A minibinder against a nuclear transport factor 2 family protein

The starting design is a helical minibinder of 85 residues, set against a nuclear transport factor 2 family protein from Pseudomonadota.

Target: MATTSIDELKIQTFMAMKEGWERKDWRQCADLMAEDGILHSVMLEPCKGRENFYERIRKTEKPNKSVTLHIRSIGVAGGVLFVERNDEIILNGISRFIPTVGILEFSGEKISYWREYYDRATLLAAIQEPAHG

Starting design: GATPEELAEAEALLAEINAIENQFLPLVDEDELIDLGEGKAELASKVQAFNEMSAEERAQVIRDQREYIRALREFLEEKRREAAQ

Computed backbone of the complex, before any changes:
């Protein structure tokens, strides 16, 4: 029987995170993190722990908001998962795109350290735009 | 419609709002950053609609911009004090 490689399992874990995020299933997202797993948006303080991660991500939910993680490239190098995305935030029918690189380390099947690199100035500028027709 | 003076003032105030909001980039979480950006977006939308407003409505938008700037500066000072702790 062919087995799924360790690298394929890491990719599948991120695909499950993407699915959970897009469905707003914050518990599914949190369950993919190790108990002591870290989310670190590099310009901010790290978010340490699965339950702190859960609390942080569920607070991003807003009425009339959806998020789609458009993966541009994904792959494993040196045991670390790299995910280039162009994340789409739709709020009140208006799309905003945020180019993001995620770097994910694993402990067993769980995410132990998730770094997120994106330009917060670009995010603010996109949000500041008046409504487009 | 809107006078050139009103448009220049409203645009100058939007530029000031943008400059202050960028000072929050290292100080606030994503939720707070979204709230800030939406605040500017709302005022910018009103300025875009200036020619559809009465003179009194345009004056109120300009007062709202100035009050928002005052609130932003107070909030920025608060965040800077928190970061210094």
């Amino acid at each position: 029987m062919a087995t799924t490689s360790i690298d394929e399992l890491k990719i599948q874990t991120f695909m499950a995170m993407k699915e959970g995020w897009e469905r707003k299933d914050w518990r599914q997202c949190a369950d993919l993190m190790a108990e002591d797993g870290i989310l670190h948006s590099v310009m901010l303080e790290p978010c340490k722990g699965r339950e702190n991660f859960y609390e942080r991500i569920r607070k991003t939910e807003k009425p009339n908001k959806s998020v789609t993680l458009h993966i541009r490239s994904i792959g494993v190098a040196g045991g670390v998962l790299f995910v280039e995305r162009n994340d789409e935030i739709i709020l009140n029918g208006i799309s905003r795109f945020i180019p993001t690189v995620g770097i994910l380390e694993f402990s067993g099947e769980k995410i132990s350290y998730w770094r997120e690199y994106y330009d917060r100035a670009t995010l603010l500028a996109a949000i500041q735009e008046p409504a487009h027709g | 419609g809107a006078t050139p003076e009103e448009l220049a003032e409203a645009e100058a105030l939007l530029a000031e709002i943008n400059a202050i909001e960028n000072q929050f980039l290292p100080l606030v979480d994503e939720d707070e950053l979204i709230d800030l950006g939406e605040g500017k977006a709302e005022l910018a939308s009103k300025v875009q609609a200036f020619n559809e407003m009465s003179a009194e409505e345009r004056a109120q938008v300009i007062r709202d911009q100035r009050e928002y700037i005052r609130a932003l500066r107070e909030f920025l000072e608060e965040k800077r004090r928190e970061a210094a702790q």

Every structure, gain, loss and neutral effect described here is computed rather than measured.

In the binder's first helix, Asn18 and Glu21 hydrogen-bond to target Gln128, while Leu25 lies against target Arg120, Ala121 and Leu124. Leu25 and the loop residue Val28 both form backbone hydrogen bonds with that arginine. In the binder's second helix, Leu33 meets target Arg120 and Leu124, Ile34 meets Ile127, and Asp35 forms a salt bridge with Lys62. Farther along, binder Lys40 and Ala41 rest on target Gln128, and binder Ala44 and Gln48 on target Pro130. Below, replaced residues always belong to the binder, and their contact partners to the target.

1. The first trial changes asparagine 18 to aspartate, valine 28 to isoleucine and glycine 37 to alanine. Asn18 bonds to target Gln128 and Val28 to Arg120, while Gly37 grazes Leu124, Ile127 and Gln128. The predicted binding call is greatly weakened relative to the starting design, which remains the current lead. The variant cannot be placed reliably, so contacts offer no explanation.

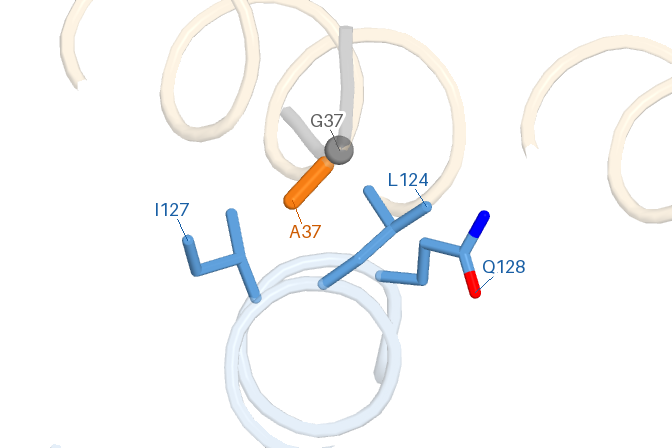
Glycine 37 to alanine is overlaid near target Leu124, Ile127 and Gln128, with the old residue gray, the new orange and the target blue. Each close-up shows one of several predicted models, with close polar atoms joined by dashes; the discussion ignores those that don't recur across predictions.

2. Proline 26 to valine accompanies valine 28 to isoleucine and glycine 37 to alanine. Pro26, in the loop, lightly touches target Met43. If these replacements go ahead, the current lead is predicted to be outperformed, so all three are carried forward. Val26 brushes Met43 and Leu44, Ile28 keeps the backbone bond, and Ala37 settles against Ile127 and Gln128. Binder Asp29 and Glu30 gain salt bridges to target Arg56 and Lys65 respectively, and binder Asp31 meets Lys59. Alanine may fill a small gap while valine lets the loop adjust, though their contributions are not separated.

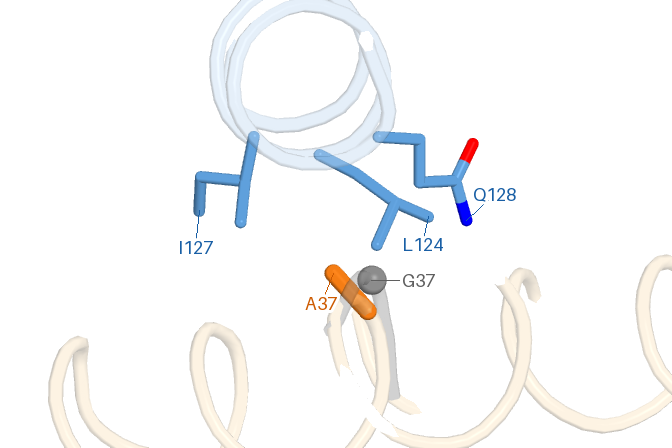
Glycine 37 to alanine is shown with target Leu124, Ile127 and Gln128.

3. The replacements are glutamate 21 to threonine, leucine 27 to glutamate and alanine 41 to leucine. Glu21 now only skims target Leu124 and Gln128, Leu27 skims Leu44, and Ala41 rests on Gln128. The computed outcome is a large loss of binding. Thr21 meets Leu124, but Glu27 has no lasting partner and Leu41 hardly reaches Ala126 and Gln128. The binder shifts, losing its bridges to target Arg56 and Lys65 as its Glu30 turns to Arg120. That rearrangement may account for the loss.

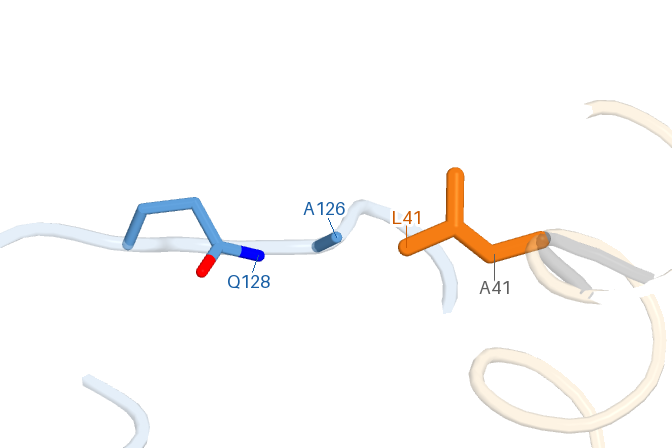
Alanine 41 to leucine is overlaid beside target Ala126 and Gln128.

4. Glutamate 30 to arginine reverses a charge at the start of the second helix, where Glu30 pairs with target Lys65. The expectation is that this weakens binding. Arg30 bridges to Asp87, hydrogen-bonds to Thr100 and lies against Tyr118 and Leu123, but also approaches the positive Arg85. The binder moves, and its Leu25, Asp31 and Leu33 lose contact with target Ala121, Lys59 and Leu124 respectively. The new contacts apparently fail to repay the repulsion and disturbed packing.

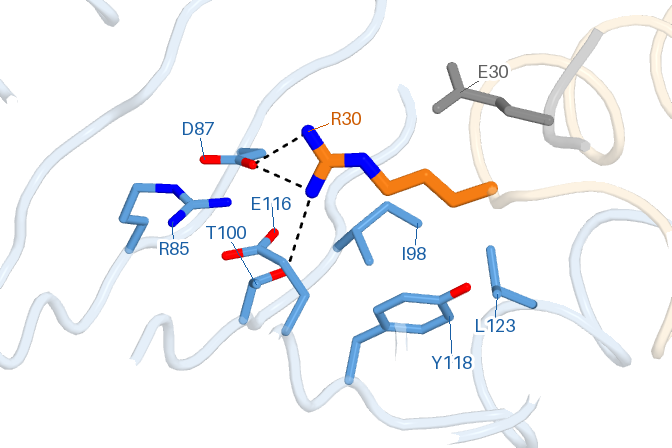
Glutamate 30 to arginine is shown among target Arg85, Asp87, Thr100, Tyr118 and Leu123.

5. This trial takes isoleucine 28 to threonine, isoleucine 34 to valine and lysine 40 to serine. Ile28 has the backbone bond with target Arg120, Ile34 contacts Lys62, Lys65 and Ile127, and Lys40 lies on Gln128. With these replacements, the modelled interaction is severely undermined. No dependable binding arrangement emerges. Each replacement removes hydrocarbon surface, a plausible shared cause.

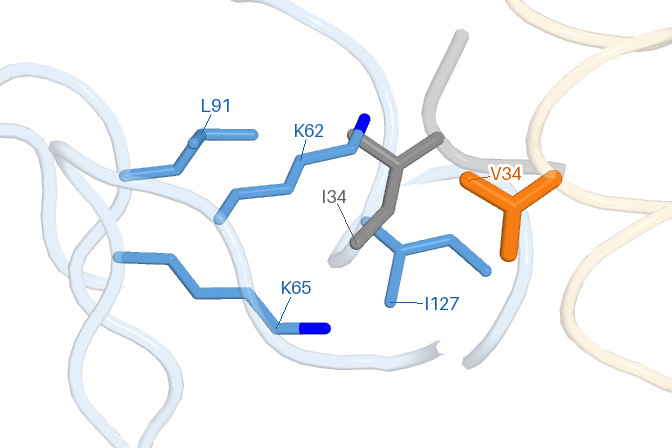
Isoleucine 34 to valine is shown with target Lys62, Lys65, Leu91 and Ile127.

6. Asparagine 18 to aspartate joins two replacements in the third helix, glutamate 77 to arginine and alanine 83 to arginine. None of the old residues holds a steady contact in the current lead. The variant's predicted affinity rises above that of the lead, and it takes over. Asp18 hydrogen-bonds to target Gln128, Arg83 forms a salt bridge with Glu45, and Arg77 has no regular partner. Either new polar contact could contribute.

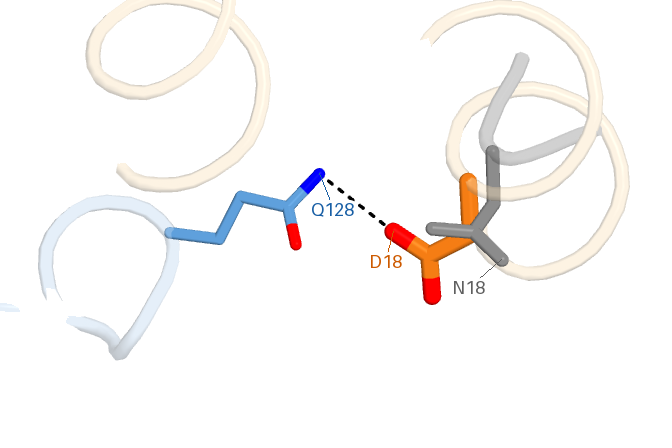
Asparagine 18 to aspartate is shown beside target Gln128.

7. Lysine 40 to tyrosine changes a second-helix residue lying on target Gln128. The predicted binding call is greatly improved, and Tyr40 enters the current lead. It lies on the same glutamine, while binder Leu33 gains contact with target Leu123 and binder Ile34 loses Lys65. A flat, rigid ring probably offers the glutamine a better packing surface than a flexible lysine does.

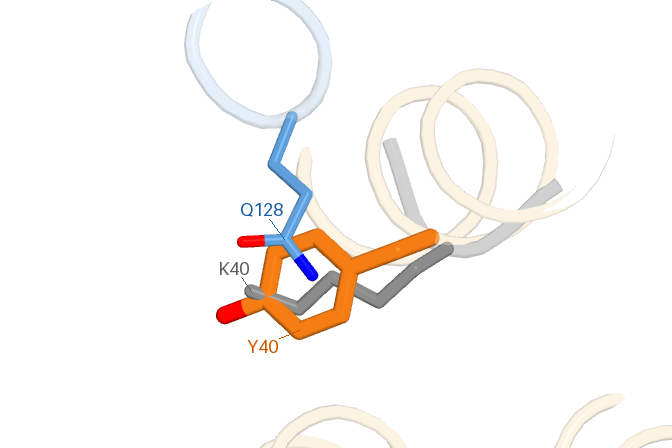
Lysine 40 to tyrosine is shown beside target Gln128.

8. The replacements are aspartate 18 to asparagine, valine 26 to glycine and alanine 37 to glycine. Asp18 bonds to target Gln128, Val26 now rests on Met43, and Ala37 meets Ile127 and Gln128. If these go ahead, the current lead is expected to be much the better binder. The variant finds no convincing placement. The glycines remove packing surface and free the backbone, which may make the binding shape costlier to hold.

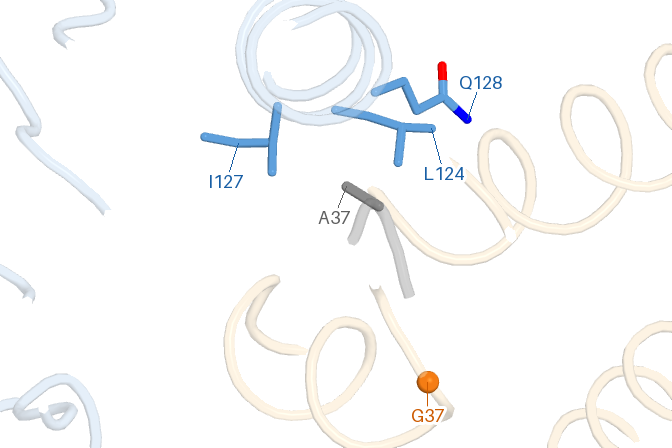
Alanine 37 to glycine is overlaid near target Leu124, Ile127 and Gln128.

9. Valine 26 to proline, alanine 37 to glycine and tyrosine 40 to lysine restore starting residues at positions touching target Met43, Ile127 and Gln128. The computed outcome is a loss of binding. Pro26 and Gly37 make only glancing contacts, while Lys40 still meets Gln128. Binder Ala44 and Gln48 regain target Pro130, but binder Glu21 leaves Leu124. Losing the ring probably matters, given trial 7, and looser packing may add to the cost.

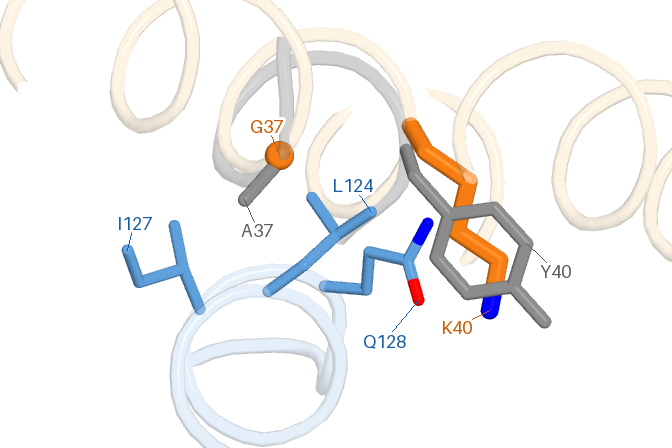
Alanine 37 to glycine and tyrosine 40 to lysine are shown with target Leu124, Ile127 and Gln128.

10. Tyrosine 40 to phenylalanine removes the hydroxyl from the ring on target Gln128. The expectation is that this leaves binding essentially unchanged, and Tyr40 stays. Phe40 covers the same residue, suggesting that the ring matters more than its hydroxyl.

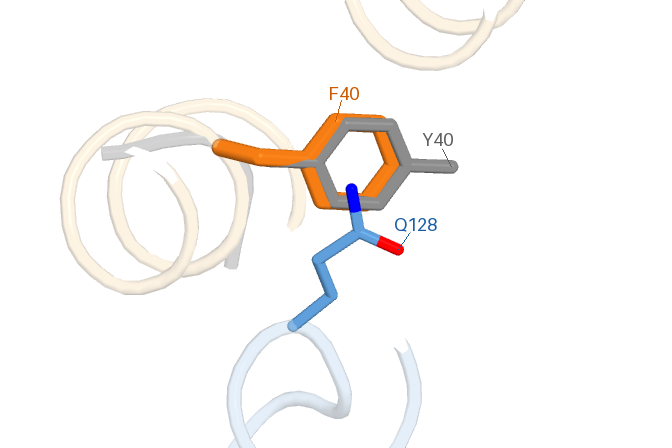
Tyrosine 40 to phenylalanine is shown beside target Gln128.

11. Tyrosine 40 to asparagine puts a small amide in place of the ring on target Gln128. Due to this replacement, the modelled interaction is severely undermined. The binder has no reliable position on the target. Although amides can hydrogen-bond to each other, that possibility seems a poor substitute for broad packing here.

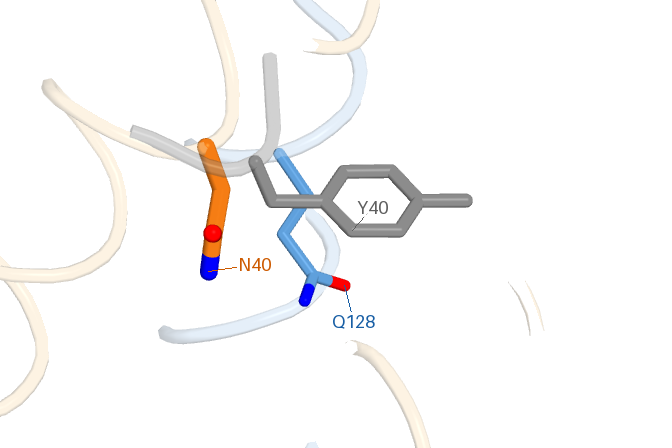
Tyrosine 40 to asparagine is overlaid beside target Gln128.

12. This trial takes glutamate 21 to lysine, leucine 27 to valine and alanine 37 to phenylalanine. Glu21 touches target Leu124 and bonds to Gln128, Leu27 grazes Leu44, and Ala37 sits against Ile127 and Gln128. The variant's predicted affinity sinks far below that of the current lead. No trustworthy complex results. Phenylalanine may overfill the space that suits alanine, although the charge reversal or loop change could also be responsible.

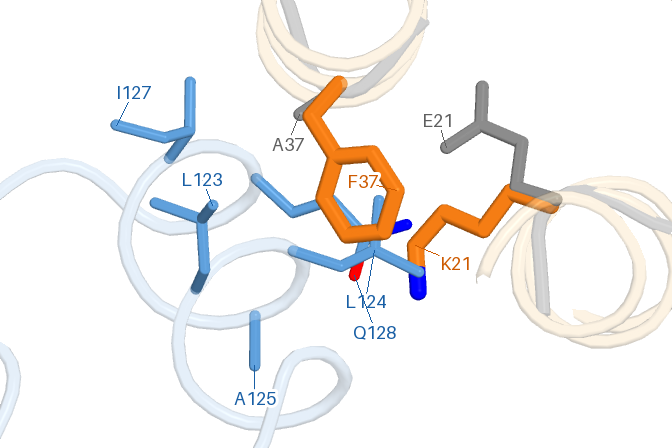
Alanine 37 to phenylalanine and glutamate 21 to lysine are overlaid near target Leu123, Leu124, Ile127 and Gln128.

13. The replacements are alanine 12 to glutamate, aspartate 18 to asparagine and lysine 46 to glutamine. Of the old residues, only Asp18 has a steady partner, target Gln128. The predicted binding call is about unchanged, and the current lead is retained. Asn18 keeps the hydrogen bond, while Glu12 and Gln46 make no lasting contact. A charge at position 18 therefore appears unnecessary.

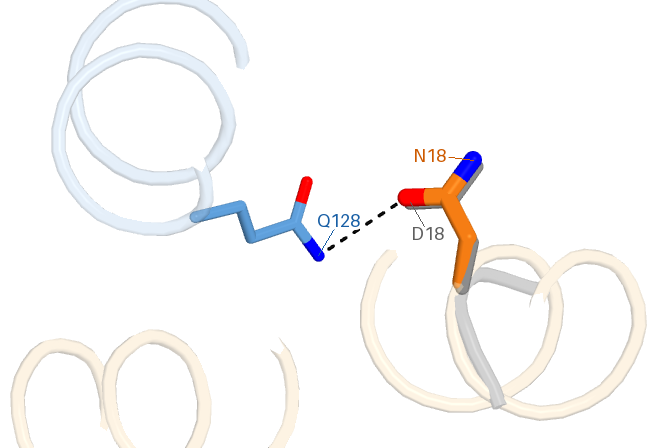
Aspartate 18 to asparagine is shown beside target Gln128.

14. Isoleucine 28 to methionine comes with glutamate 30 to aspartate and isoleucine 34 to glutamine. Ile28 bonds to target Arg120, Glu30 touches Thr60 and pairs with Lys65, and Ile34 meets Lys62 and Ile127. If these go ahead, the current lead is predicted to remain by far the better binder. The variant's placement is uncertain. A shorter acid may struggle to reach the lysine, and glutamine brings polarity to a hydrocarbon contact.

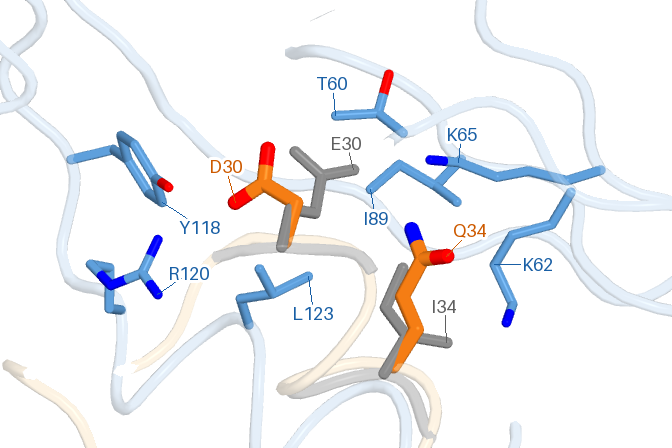
Isoleucine 34 to glutamine and glutamate 30 to aspartate are overlaid near target Thr60, Lys62, Lys65 and Arg120.

15. Tyrosine 40 to tryptophan enlarges the aromatic group on target Gln128. The computed outcome is no real change in binding, so tyrosine stays. Trp40 reaches both Gln128 and Glu129. The position seems to accept any of the three aromatics tried, with little reward for extra reach.

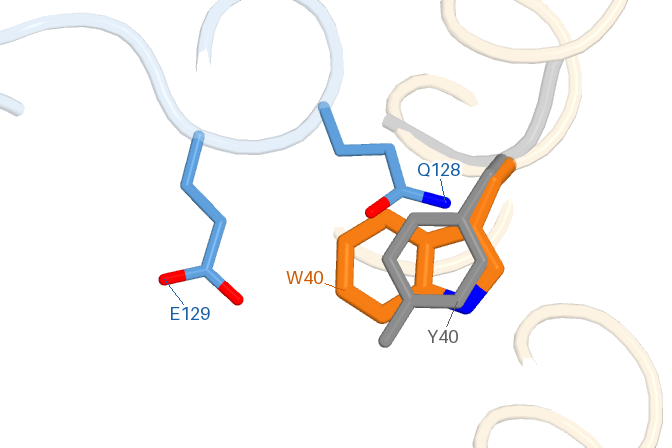
Tyrosine 40 to tryptophan is shown with target Gln128 and Glu129.

16. This trial takes valine 26 to arginine, leucine 33 to methionine and aspartate 35 to glutamate. Val26 rests on target Met43, Leu33 lies against Arg120, Leu123 and Leu124, and Asp35 pairs with Lys62. The expectation is that these sharply weaken binding. Arg26 merely brushes Glu45, Met33 has no stable contact, and Glu35 only grazes Lys62. Binder Asp29 also loses its packing against target Arg56. Preserving hydrophobicity or charge may be insufficient where shape and length set the fit.

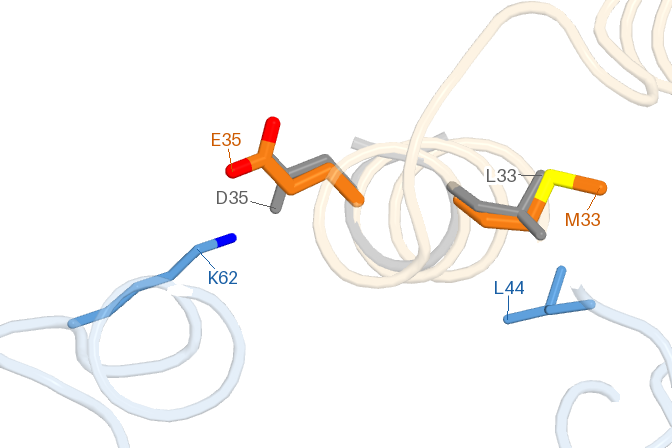
Leucine 33 to methionine and aspartate 35 to glutamate are overlaid near target Leu44 and Lys62.

17. The replacements are leucine 27 to tyrosine, glutamate 30 to methionine and leucine 33 to phenylalanine. Leu27 skims target Leu44, Glu30 engages Thr60 and Lys65, and Leu33 meets Arg120, Leu123 and Leu124. Due to these changes, the modelled interaction is badly undermined. No clear binding mode appears. Methionine cannot form the salt bridge, and the rings may crowd the interface.

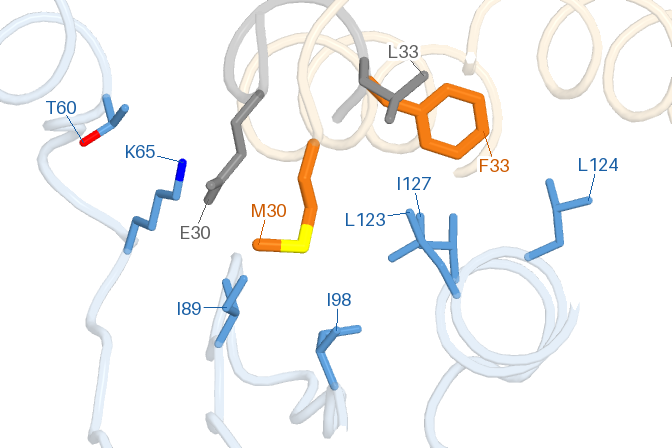
Glutamate 30 to methionine and leucine 33 to phenylalanine are shown with target Thr60, Lys65, Leu123 and Leu124.

18. Isoleucine 34 to serine, aspartate 35 to asparagine and tyrosine 40 to aspartate all fall in the second helix. Ile34 contacts target Lys62 and Ile127, Asp35 pairs with Lys62, and Tyr40 covers Gln128. The variant's predicted affinity drops far below that of the current lead. It cannot be positioned with confidence, plausibly because two packing side chains and a charge pair disappear together.

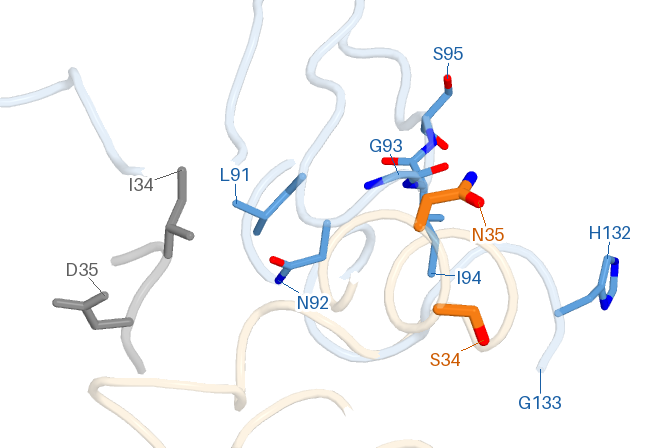
Isoleucine 34 to serine and aspartate 35 to asparagine are overlaid near target Leu91, Asn92, Gly93 and Ile94.

19. This trial takes valine 26 to lysine, leucine 27 to valine and glutamate 30 to arginine. Val26 meets target Met43, Leu27 brushes Leu44, and Glu30 engages Thr60 and Lys65. The predicted binding call is greatly weakened relative to the current lead. No reliable arrangement is found. Arg30 is already unfavorable alone in trial 4, and another positive charge may suit this basic region of the target still less.

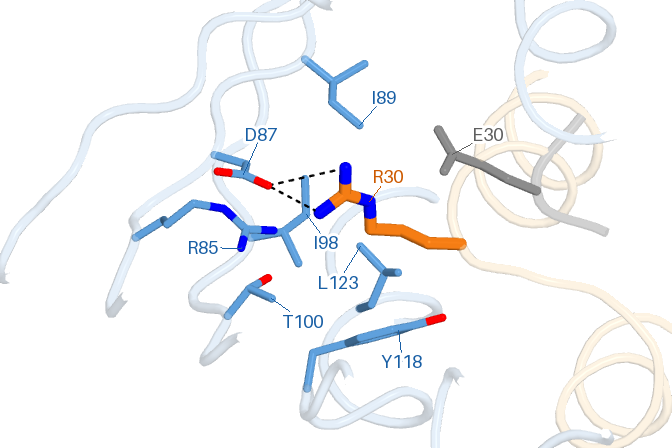
Glutamate 30 to arginine is shown among target Arg85, Asp87, Ile89, Tyr118 and Leu123.

The best design overall comes from trial 7 and is predicted to bind far better than the start, with a confidently modelled interface. It carries Asp18, Val26, Ile28, Ala37, Tyr40, Arg77 and Arg83.

Final design: GATPEELAEAEALLAEIDAIENQFLVLIDEDELIDLAEGYAELASKVQAFNEMSAEERAQVIRDQREYIRALREFLREKRRERAQ

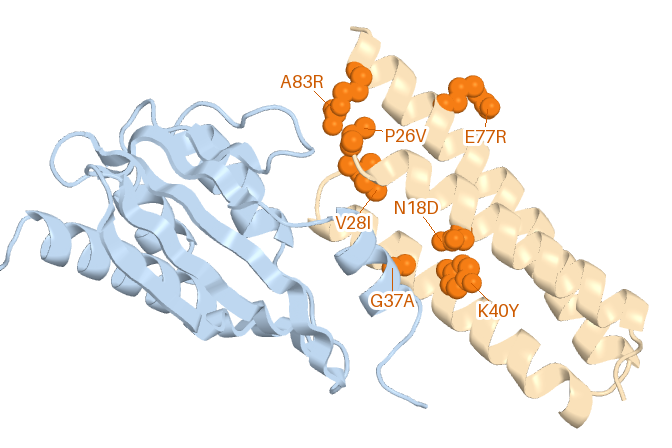
The whole final complex shows the target in pale blue and the binder in pale orange, with side chains that differ from the start as orange spheres.

The predictions favor a binder that fits closely along the target helix from Arg120 to Gln128. Binder Leu25, Leu33 and Ile34 supply aliphatic packing, positions 25 and 28 make backbone bonds with target Arg120, and binder Val26 covers nearby Met43. Around target Gln128, the favored binder has alanines at 37 and 41, hydrogen-bonding groups at 18 and 21, and an aromatic ring at 40, the preference best supported by single replacements.

They also favor an acidic stretch, binder Asp29, Glu30, Asp31 and Asp35, facing target Arg56, Lys59, Lys62 and Lys65, with binder Glu38 reaching target Leu91 and Asn92. They disfavor arginine at 30 and a small polar residue at 40. Less certainly, since the evidence comes from combined replacements, they disfavor glycine or a positive charge at 26, glycine or bulk at 37, and reshaping the side chains at 33 to 35.